Binder substitutions against an ABM domain-containing protein

The target is an ABM domain-containing protein: MDQCDIGDDTMIAMTVSLAVVPDSGEAFERVFAVQAAAVRANEPGNRLYELFRSQTVPNSYTLVEIYEGEAALAAHRASAHMAASRPQIAPFLAGPPALHAFEVVSHVG

The starting design is an 84-residue minibinder: MSEEEREREEIRRHLEAFLYYVEEYGILFEEFKRVYLEYAKGDEELIEAAKKLESKEEAKRFARRLSEKDPGLFKKVFYLVLPF

Modelled complex:
Amino acid sequence: MDQCDIGDDTMIAMTVSLAVVPDSGEAFERVFAVQAAAVRANEPGNRLYELFRSQTVPNSYTLVEIYEGEAALAAHRASAHMAASRPQIAPFLAGPPALHAFEVVSHVG
Amino acid sequence: MSEEEREREEIRRHLEAFLYYVEEYGILFEEFKRVYLEYAKGDEELIEAAKKLESKEEAKRFARRLSEKDPGLFKKVFYLVLPF
């Protein structure tokens, strides 16, 4: 894959900044791992779904997602496993997540 | 900043985030509507308004109204329809 097509079939990336309730990080990570496993098992159009813990800011995480296109992202958002996961994740969130969407212009892995 | 001011700013931050999600990421107002109606109680005017939502502009106006009238329920629904 030497080159991305920038048109309507361009891969989509999302970054999500998450502030988590203090002292709940370990539990949050366990609950999130269940959600991430469901994404990996059930979403062939997902290319990346990784949660990162900040090394410098307490209770701060970043989720990075990559999808093959708009249809894959729509399937992710509409999936039964995500609907089941949202109420499990919600208690850990200390404020509104910040989301940003990107076209993927270079992807080697 | 007073506690009341902090609470109003917190709701404003959530509303701003939700409006952005609706406009930019295609959060379907149908899911917001469905979840709101699952948890709504006692406010027949808001319930009837929610049942009539048909567009993202209507959903944005409804979210503003809900955030002002019942900020706690607004936040609850907000976290149940997150697009990630």

Every structure and every effect on binding below is computed rather than measured.

Does Leu73Lys+Val81Ile+Leu82Glu in the binder improve or worsen binding to the target?

Prediction: It worsens it greatly. In the starting design, binder loop residue Leu82 rests against target Pro97 and hydrogen-bonds through its backbone to target Arg86. On binder helix 5, Val81 only grazes that arginine, and Leu73 makes no lasting contact. The variant cannot be placed reliably on the target. A charge beside the nonpolar proline is a plausible cause, though the three substitutions cannot be separated.

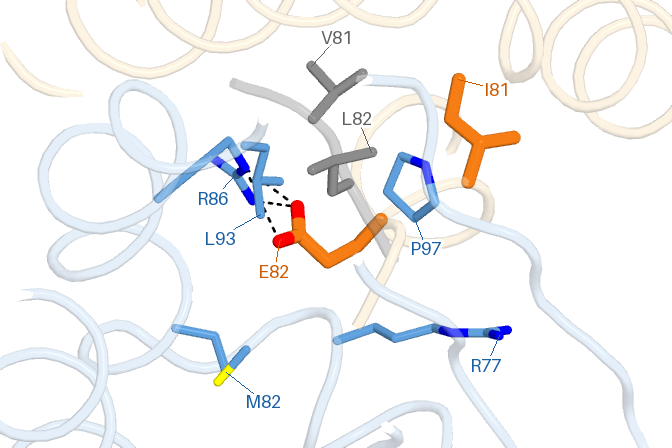
Leu82Glu and Val81Ile, with old side chains in gray, new ones in orange, and target residues including Arg86 and Pro97 in blue. In every panel, a dashed line is a polar contact in that particular model; some don't hold up in repeat predictions, and the text doesn't count them.

Does the Leu80Val variant gain or lose affinity compared with the running best?

Prediction: It loses affinity. Leu80, on binder helix 5, brushes target Arg86 and Pro87, while the shorter valine reaches only Arg86. Such light contacts explain little, and valine's lower preference for helices may contribute.

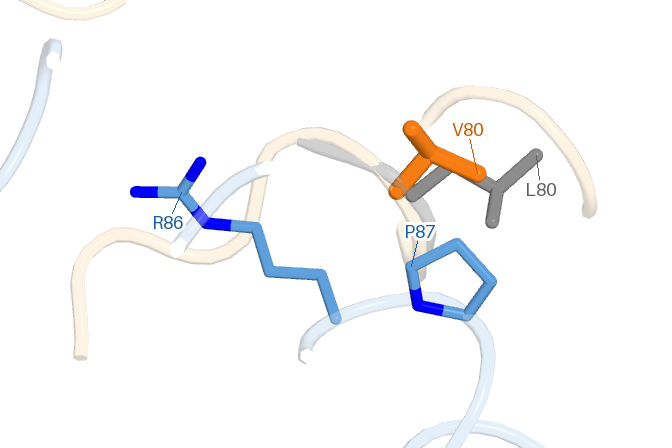
Leu80Val beside target Arg86 and Pro87.

Does the Pro83Ile variant retain less affinity than the running best?

Prediction: Yes, far less. Pro83, in the binder's terminal loop, lies against target Arg77 and Leu99, and its backbone hydrogen-bonds to that arginine. With isoleucine, no dependable binding arrangement emerges. Proline's ring restricts the backbone, so it may hold the tail in a shape that fits.

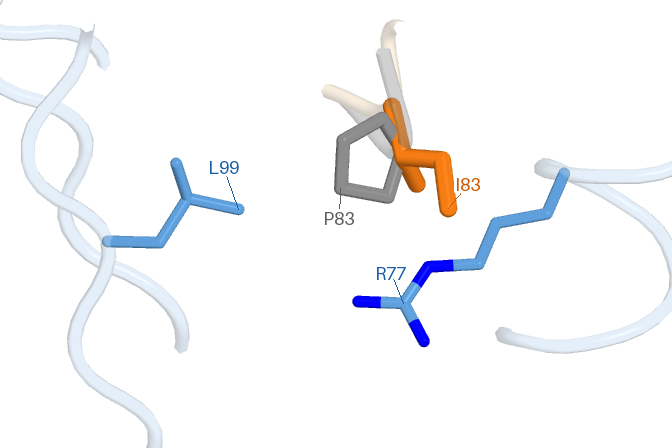
Pro83Ile beside target Arg77 and Leu99.

True or false: relative to the running best, Tyr25Ile would favor binding.

Prediction: True, by a wide margin. Binder loop residue Tyr25 contacts target Met14, Leu99, His100 and Ala101, with hydrogen bonds to Arg77 and the backbone of Leu99 and Ala101. Isoleucine keeps only the packing against Leu99 and His100, but binder Tyr20 picks up a hydrogen bond to the Leu99 backbone. A smaller nonpolar side chain may let the surrounding region settle better. This variant becomes the running best.

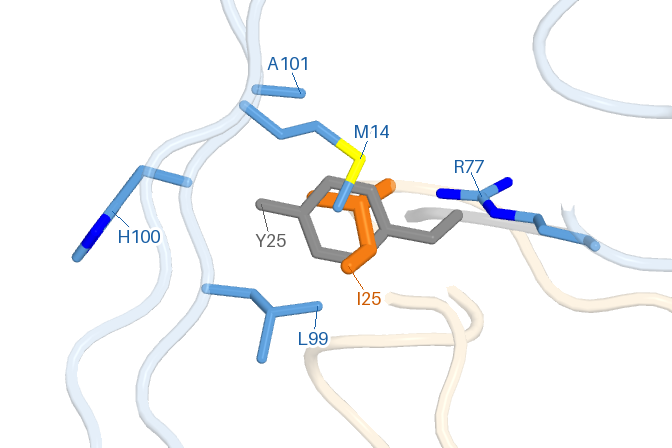
Tyr25Ile among target Met14, Arg77, Leu99, His100 and Ala101.

Does Arg13Trp+Tyr79Leu+Leu82Phe make this a better or a worse binder?

Prediction: A much worse binder. Arg13, on binder helix 1, leans on target Pro96. Binder Tyr79, on helix 5, covers target Ala90 and Leu93 and hydrogen-bonds to the Gly95 backbone, while binder Leu82 meets target Pro97. All three substitutions alter the fit along one stretch of the target, but the modelled complex is too uncertain to show which matters.

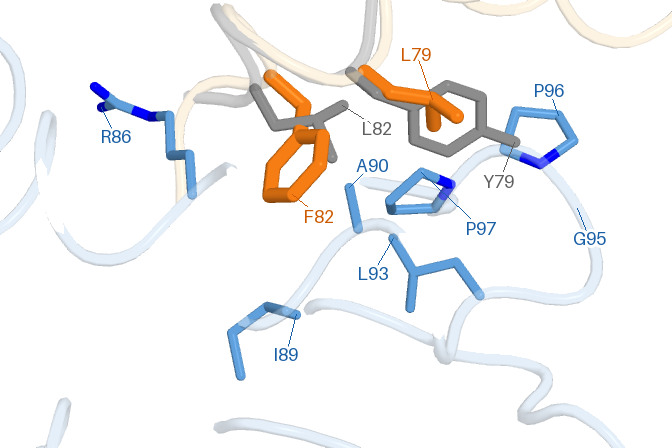
Leu82Phe and Tyr79Leu near target Ala90, Leu93, Gly95 and Pro97.

Does Tyr20Glu+Glu31Asp+Phe84Leu improve or worsen binding?

Prediction: It improves it. At the binder's tip, Phe84 sits against target Val16, Leu18, Leu63 and Pro97. Leucine lies against target Ile89 instead, keeping a backbone hydrogen bond to His76. On binder helix 2, the shorter Asp31 moves a salt bridge from target Arg86 to Arg77. On binder helix 1, Glu20 gives up the tyrosine's hydrogen bond, while Tyr21 gains contact with target Pro97, and Glu24 with target Leu99 and His100.

Some contacts disappear, including the hydrogen bond from binder Tyr79 to target Gly95. No single substitution can take the credit, and all three pass into the running best.

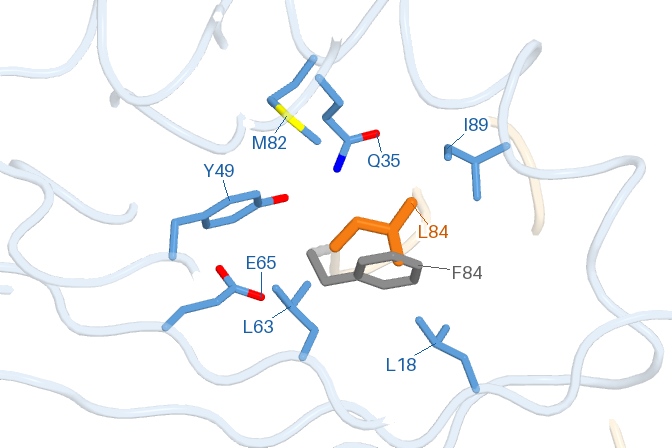
Phe84Leu among target residues including Leu18, Tyr49, Leu63 and Ile89.

Does the Ile27Pro variant gain or lose affinity compared with the running best?

Prediction: It gains affinity. Ile27, on binder helix 2, touches target Ala74, whereas proline only skims target Arg77. Nearby, binder Ile25 now reaches target Leu73 and Arg77, although binder Leu28, Val81 and Leu82 give up contacts with target arginines. Proline often suits the start of a helix, and here it may steer the preceding loop into place. It joins the running best.

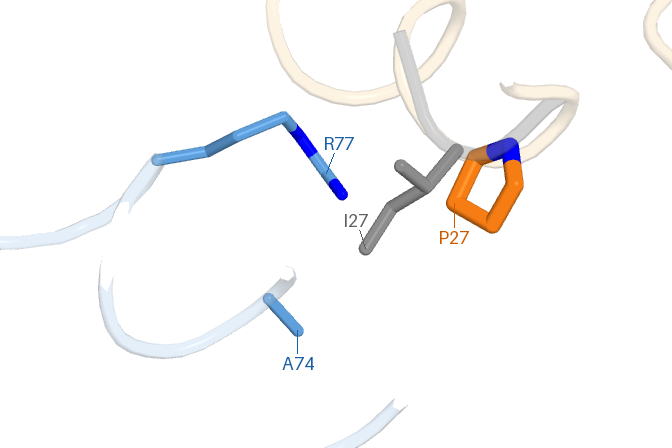
Ile27Pro beside target Ala74 and Arg77.

Does the Tyr79Ser+Val81Arg+Leu82Phe variant retain less affinity than the running best?

Prediction: Yes, much less. Serine at binder position 79 loses the tyrosine's contacts with target Ala90 and Leu93, and the new Arg81 puts a positive charge close to target Arg86. Binder Phe82 spreads across target Arg86, Ala90, Leu93 and Pro97, but the extra coverage does not rescue the variant. Charge repulsion and a crowded loop are both possible causes.

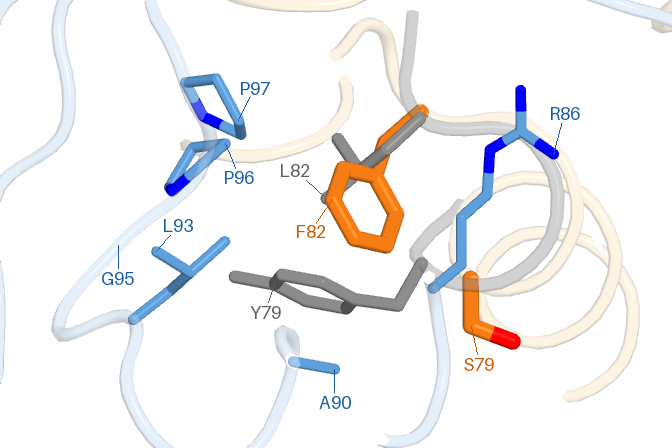
Leu82Phe and Tyr79Ser near target Arg86, Ala90, Leu93 and Pro97.

True or false: relative to the running best, Arg13Glu would favor binding.

Prediction: False; binding would be essentially unaffected. Glutamate makes lighter contact with target Pro96 than arginine does. Binder Ile25 also slips off target Arg77, and binder Tyr79 off target Leu93. Tolerance of a reversal suggests that charge matters little at this position. The running best keeps Arg13.

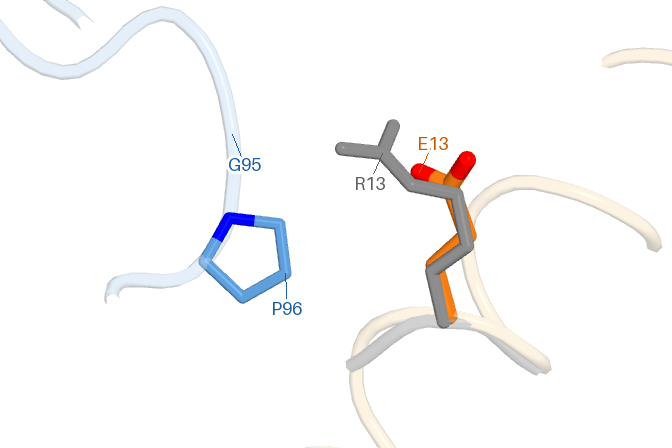
Arg13Glu beside target Gly95 and Pro96.

Does Arg13Val turn this into a better or a worse binder?

Prediction: Neither; it stays comparable. Valine sits against target Pro96 as arginine does. Binder Leu82 gains contact with target Arg86, while binder Ile25 and Tyr79 again lose target Arg77 and Leu93, respectively. This position seems to accept quite different side chains, and the running best is unchanged.

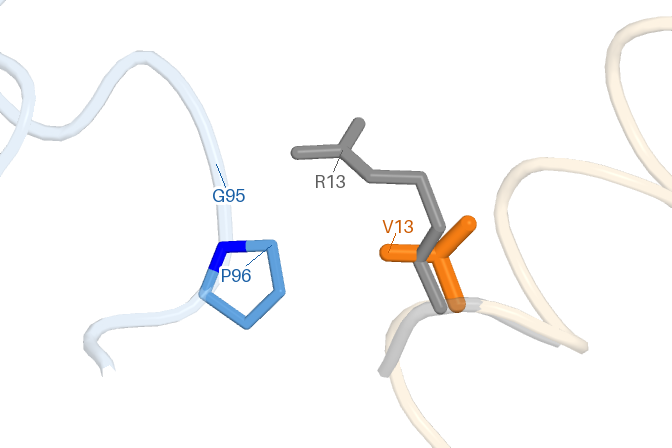
Arg13Val beside target Gly95 and Pro96.

Does Leu84Lys improve or worsen binding to the target?

Prediction: It worsens it sharply. Like leucine, lysine at the binder's tip touches target Ile89 and hydrogen-bonds through its backbone to His76. It lacks the backbone bond to target Tyr49 seen in the running best. The larger cost may come from drawing a charged group out of water into a mostly nonpolar pocket.

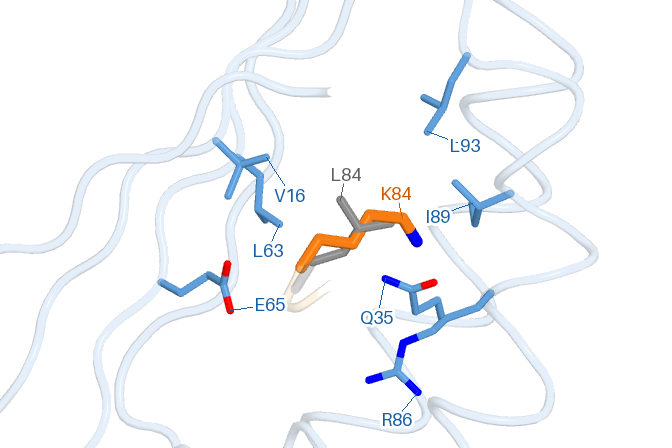
Leu84Lys among target residues including Val16, Leu63, Glu65 and Ile89.

Does the Ile25Phe variant gain or lose affinity compared with the running best?

Prediction: It loses affinity. Binder Ile25 nestles among target Met14, Leu73, Arg77 and Leu99. Phenylalanine keeps Leu73 and Arg77 but lets go of Met14 and Leu99. Since tyrosine also fares worse than isoleucine here, the patch appears to prefer a compact, branched side chain to a flat ring.

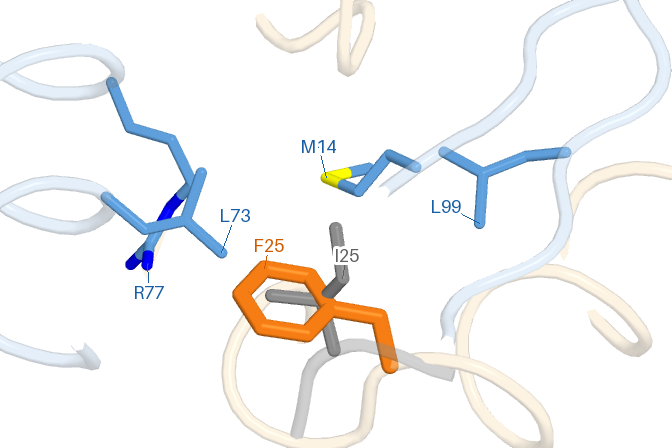
Ile25Phe among target Met14, Leu73, Arg77 and Leu99.

Does the His14Phe+Glu24Lys+Leu84Phe variant retain less affinity than the running best?

Prediction: Yes, it retains less. On binder helix 1, Phe14 adds target Gly95 to the histidine's contact with Pro96. Binder Lys24 stays against target Leu99 but loses His100, and its hydrogen bond moves from the backbone of Ala101 to that of Leu99. Binder Phe84 trades target Ile89 for Val16, Leu18, Leu63 and Pro97, losing the backbone bonds to Tyr49 and His76.

Binder Phe78 and Pro83 find new contacts, but Leu82 leaves target Pro97 and Pro83 leaves target Leu99. The larger terminal residue may shift the tail, although its effect is not isolated.

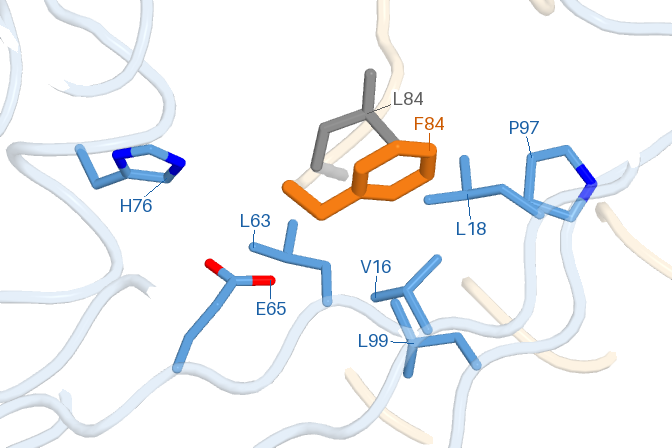
Leu84Phe among target residues including Val16, Leu18, Leu63 and Pro97.

True or false: relative to the running best, Pro83Phe would favor binding.

Prediction: False; it would strongly disfavor binding. Binder Pro83 rests on target Leu99, whereas phenylalanine reaches over to target Leu18, Phe32, Gln35 and Ile89. Binder Ile25 also loses target Arg77. Together with the isoleucine result, this suggests that the shape proline gives the tail matters more than added nonpolar surface.

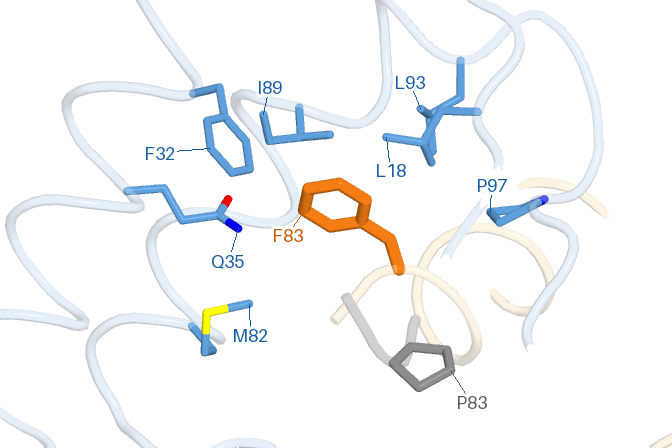
Pro83Phe among target residues including Leu18, Phe32, Gln35 and Ile89.

Does His14Val+Asp31Gly+Leu80Gln make this a better or a worse binder?

Prediction: A far worse binder. Binder Val14 has only a glancing contact with target Pro96, Gly31 cannot form the salt bridge to target Arg77, and Gln80 loses leucine's light touch on target Pro87. Contacts with target Leu73 and Leu93 fall away elsewhere. The missing salt bridge and glycine's tendency to loosen helices are reasonable suspects, but the other substitutions may share the blame.

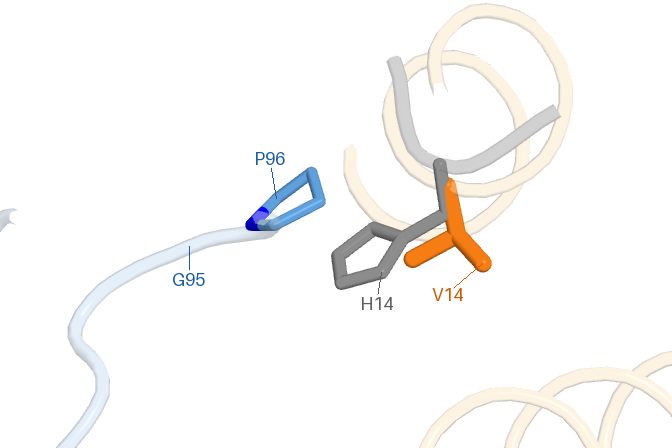
His14Val beside target Gly95 and Pro96.

Does Tyr79Val improve or worsen binding?

Prediction: Neither; it looks neutral. Valine keeps the contact with target Ala90 but falls short of Leu93, and binder Ile25 loses target Arg77. Meanwhile, binder Leu82 gains contact with target Arg86 and Ala90, perhaps making up for the missing ring. The running best keeps Tyr79.

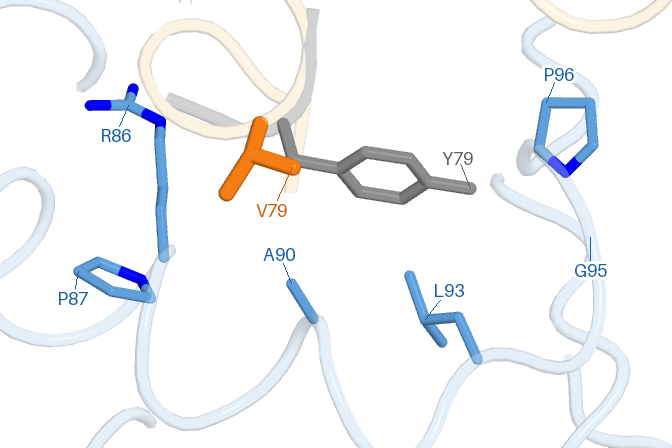
Tyr79Val near target Arg86, Ala90 and Leu93.

Does the Ile25Val+Asp31Phe+Leu84Val variant gain or lose affinity compared with the running best?

Prediction: It loses a great deal. Of isoleucine's partners, binder Val25 keeps only target Leu99. Binder Phe31 lies against target Arg77 and Ala78 but offers no salt bridge, and binder Val84 loses target Ile89 and His76 while keeping its backbone bond to Tyr49. The valines may be too short for their sites, though that cannot be separated from the lost charge.

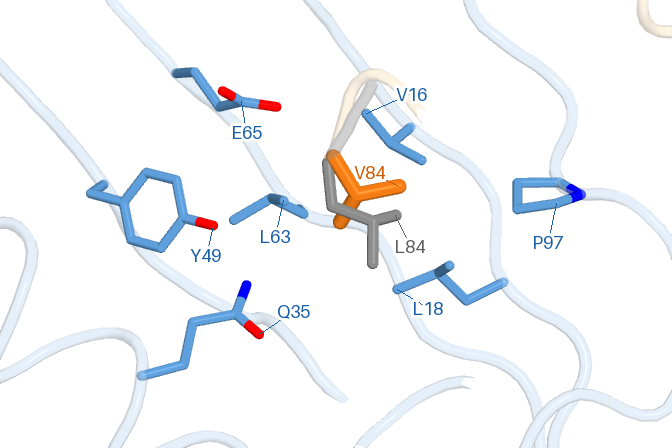
Leu84Val among target residues including Val16, Leu18, Tyr49 and Leu63.

The best design overall carries Tyr20Glu+Tyr25Ile+Ile27Pro+Glu31Asp+Phe84Leu. It is predicted to bind far better than the start, with a confidently modelled interface.

Its sequence is: MSEEEREREEIRRHLEAFLEYVEEIGPLFEDFKRVYLEYAKGDEELIEAAKKLESKEEAKRFARRLSEKDPGLFKKVFYLVLPL

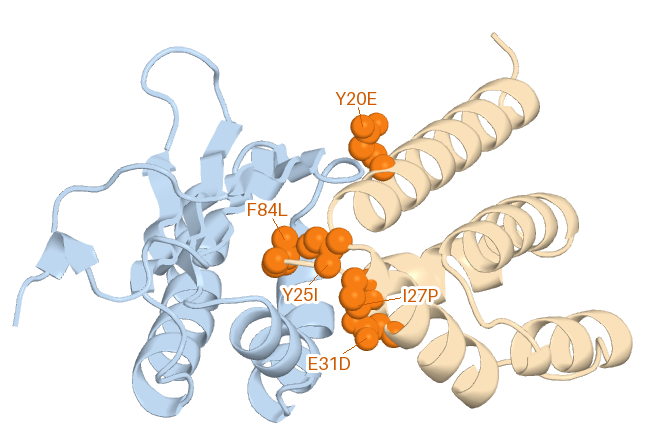
The whole final complex, with the target in pale blue, the binder in pale orange, and side chains that differ from the start as orange spheres.

The predictions favor a binder that follows the target's stretch from Pro96 to Ala101. Binder Arg13, His14, Ala17 and Phe78 gather around target Pro96, while binder Tyr21 and Glu24 hydrogen-bond to the target backbone and cover Leu99. At binder position 25, isoleucine is favored over aromatic rings, and proline at 27 helps, possibly by positioning that loop. Aspartate at 31 complements target Arg77, though it is only ever changed alongside other residues.

In the binder's tail, the predictions favor Leu82, Pro83 and Leu84: moderately sized nonpolar side chains around a rigid bend, with backbone groups available to target Arg86, Tyr49 and His76. They argue most directly against replacing Pro83 with a bulkier residue, putting lysine at 84 or shortening Leu80 to valine. Combined substitutions also caution against charge or a ring at binder position 82, and against a positive charge near target Arg86. Binder position 13 is more forgiving, and 79 tolerates valine. Throughout, a side chain's fit appears to matter more than how much of the target it touches.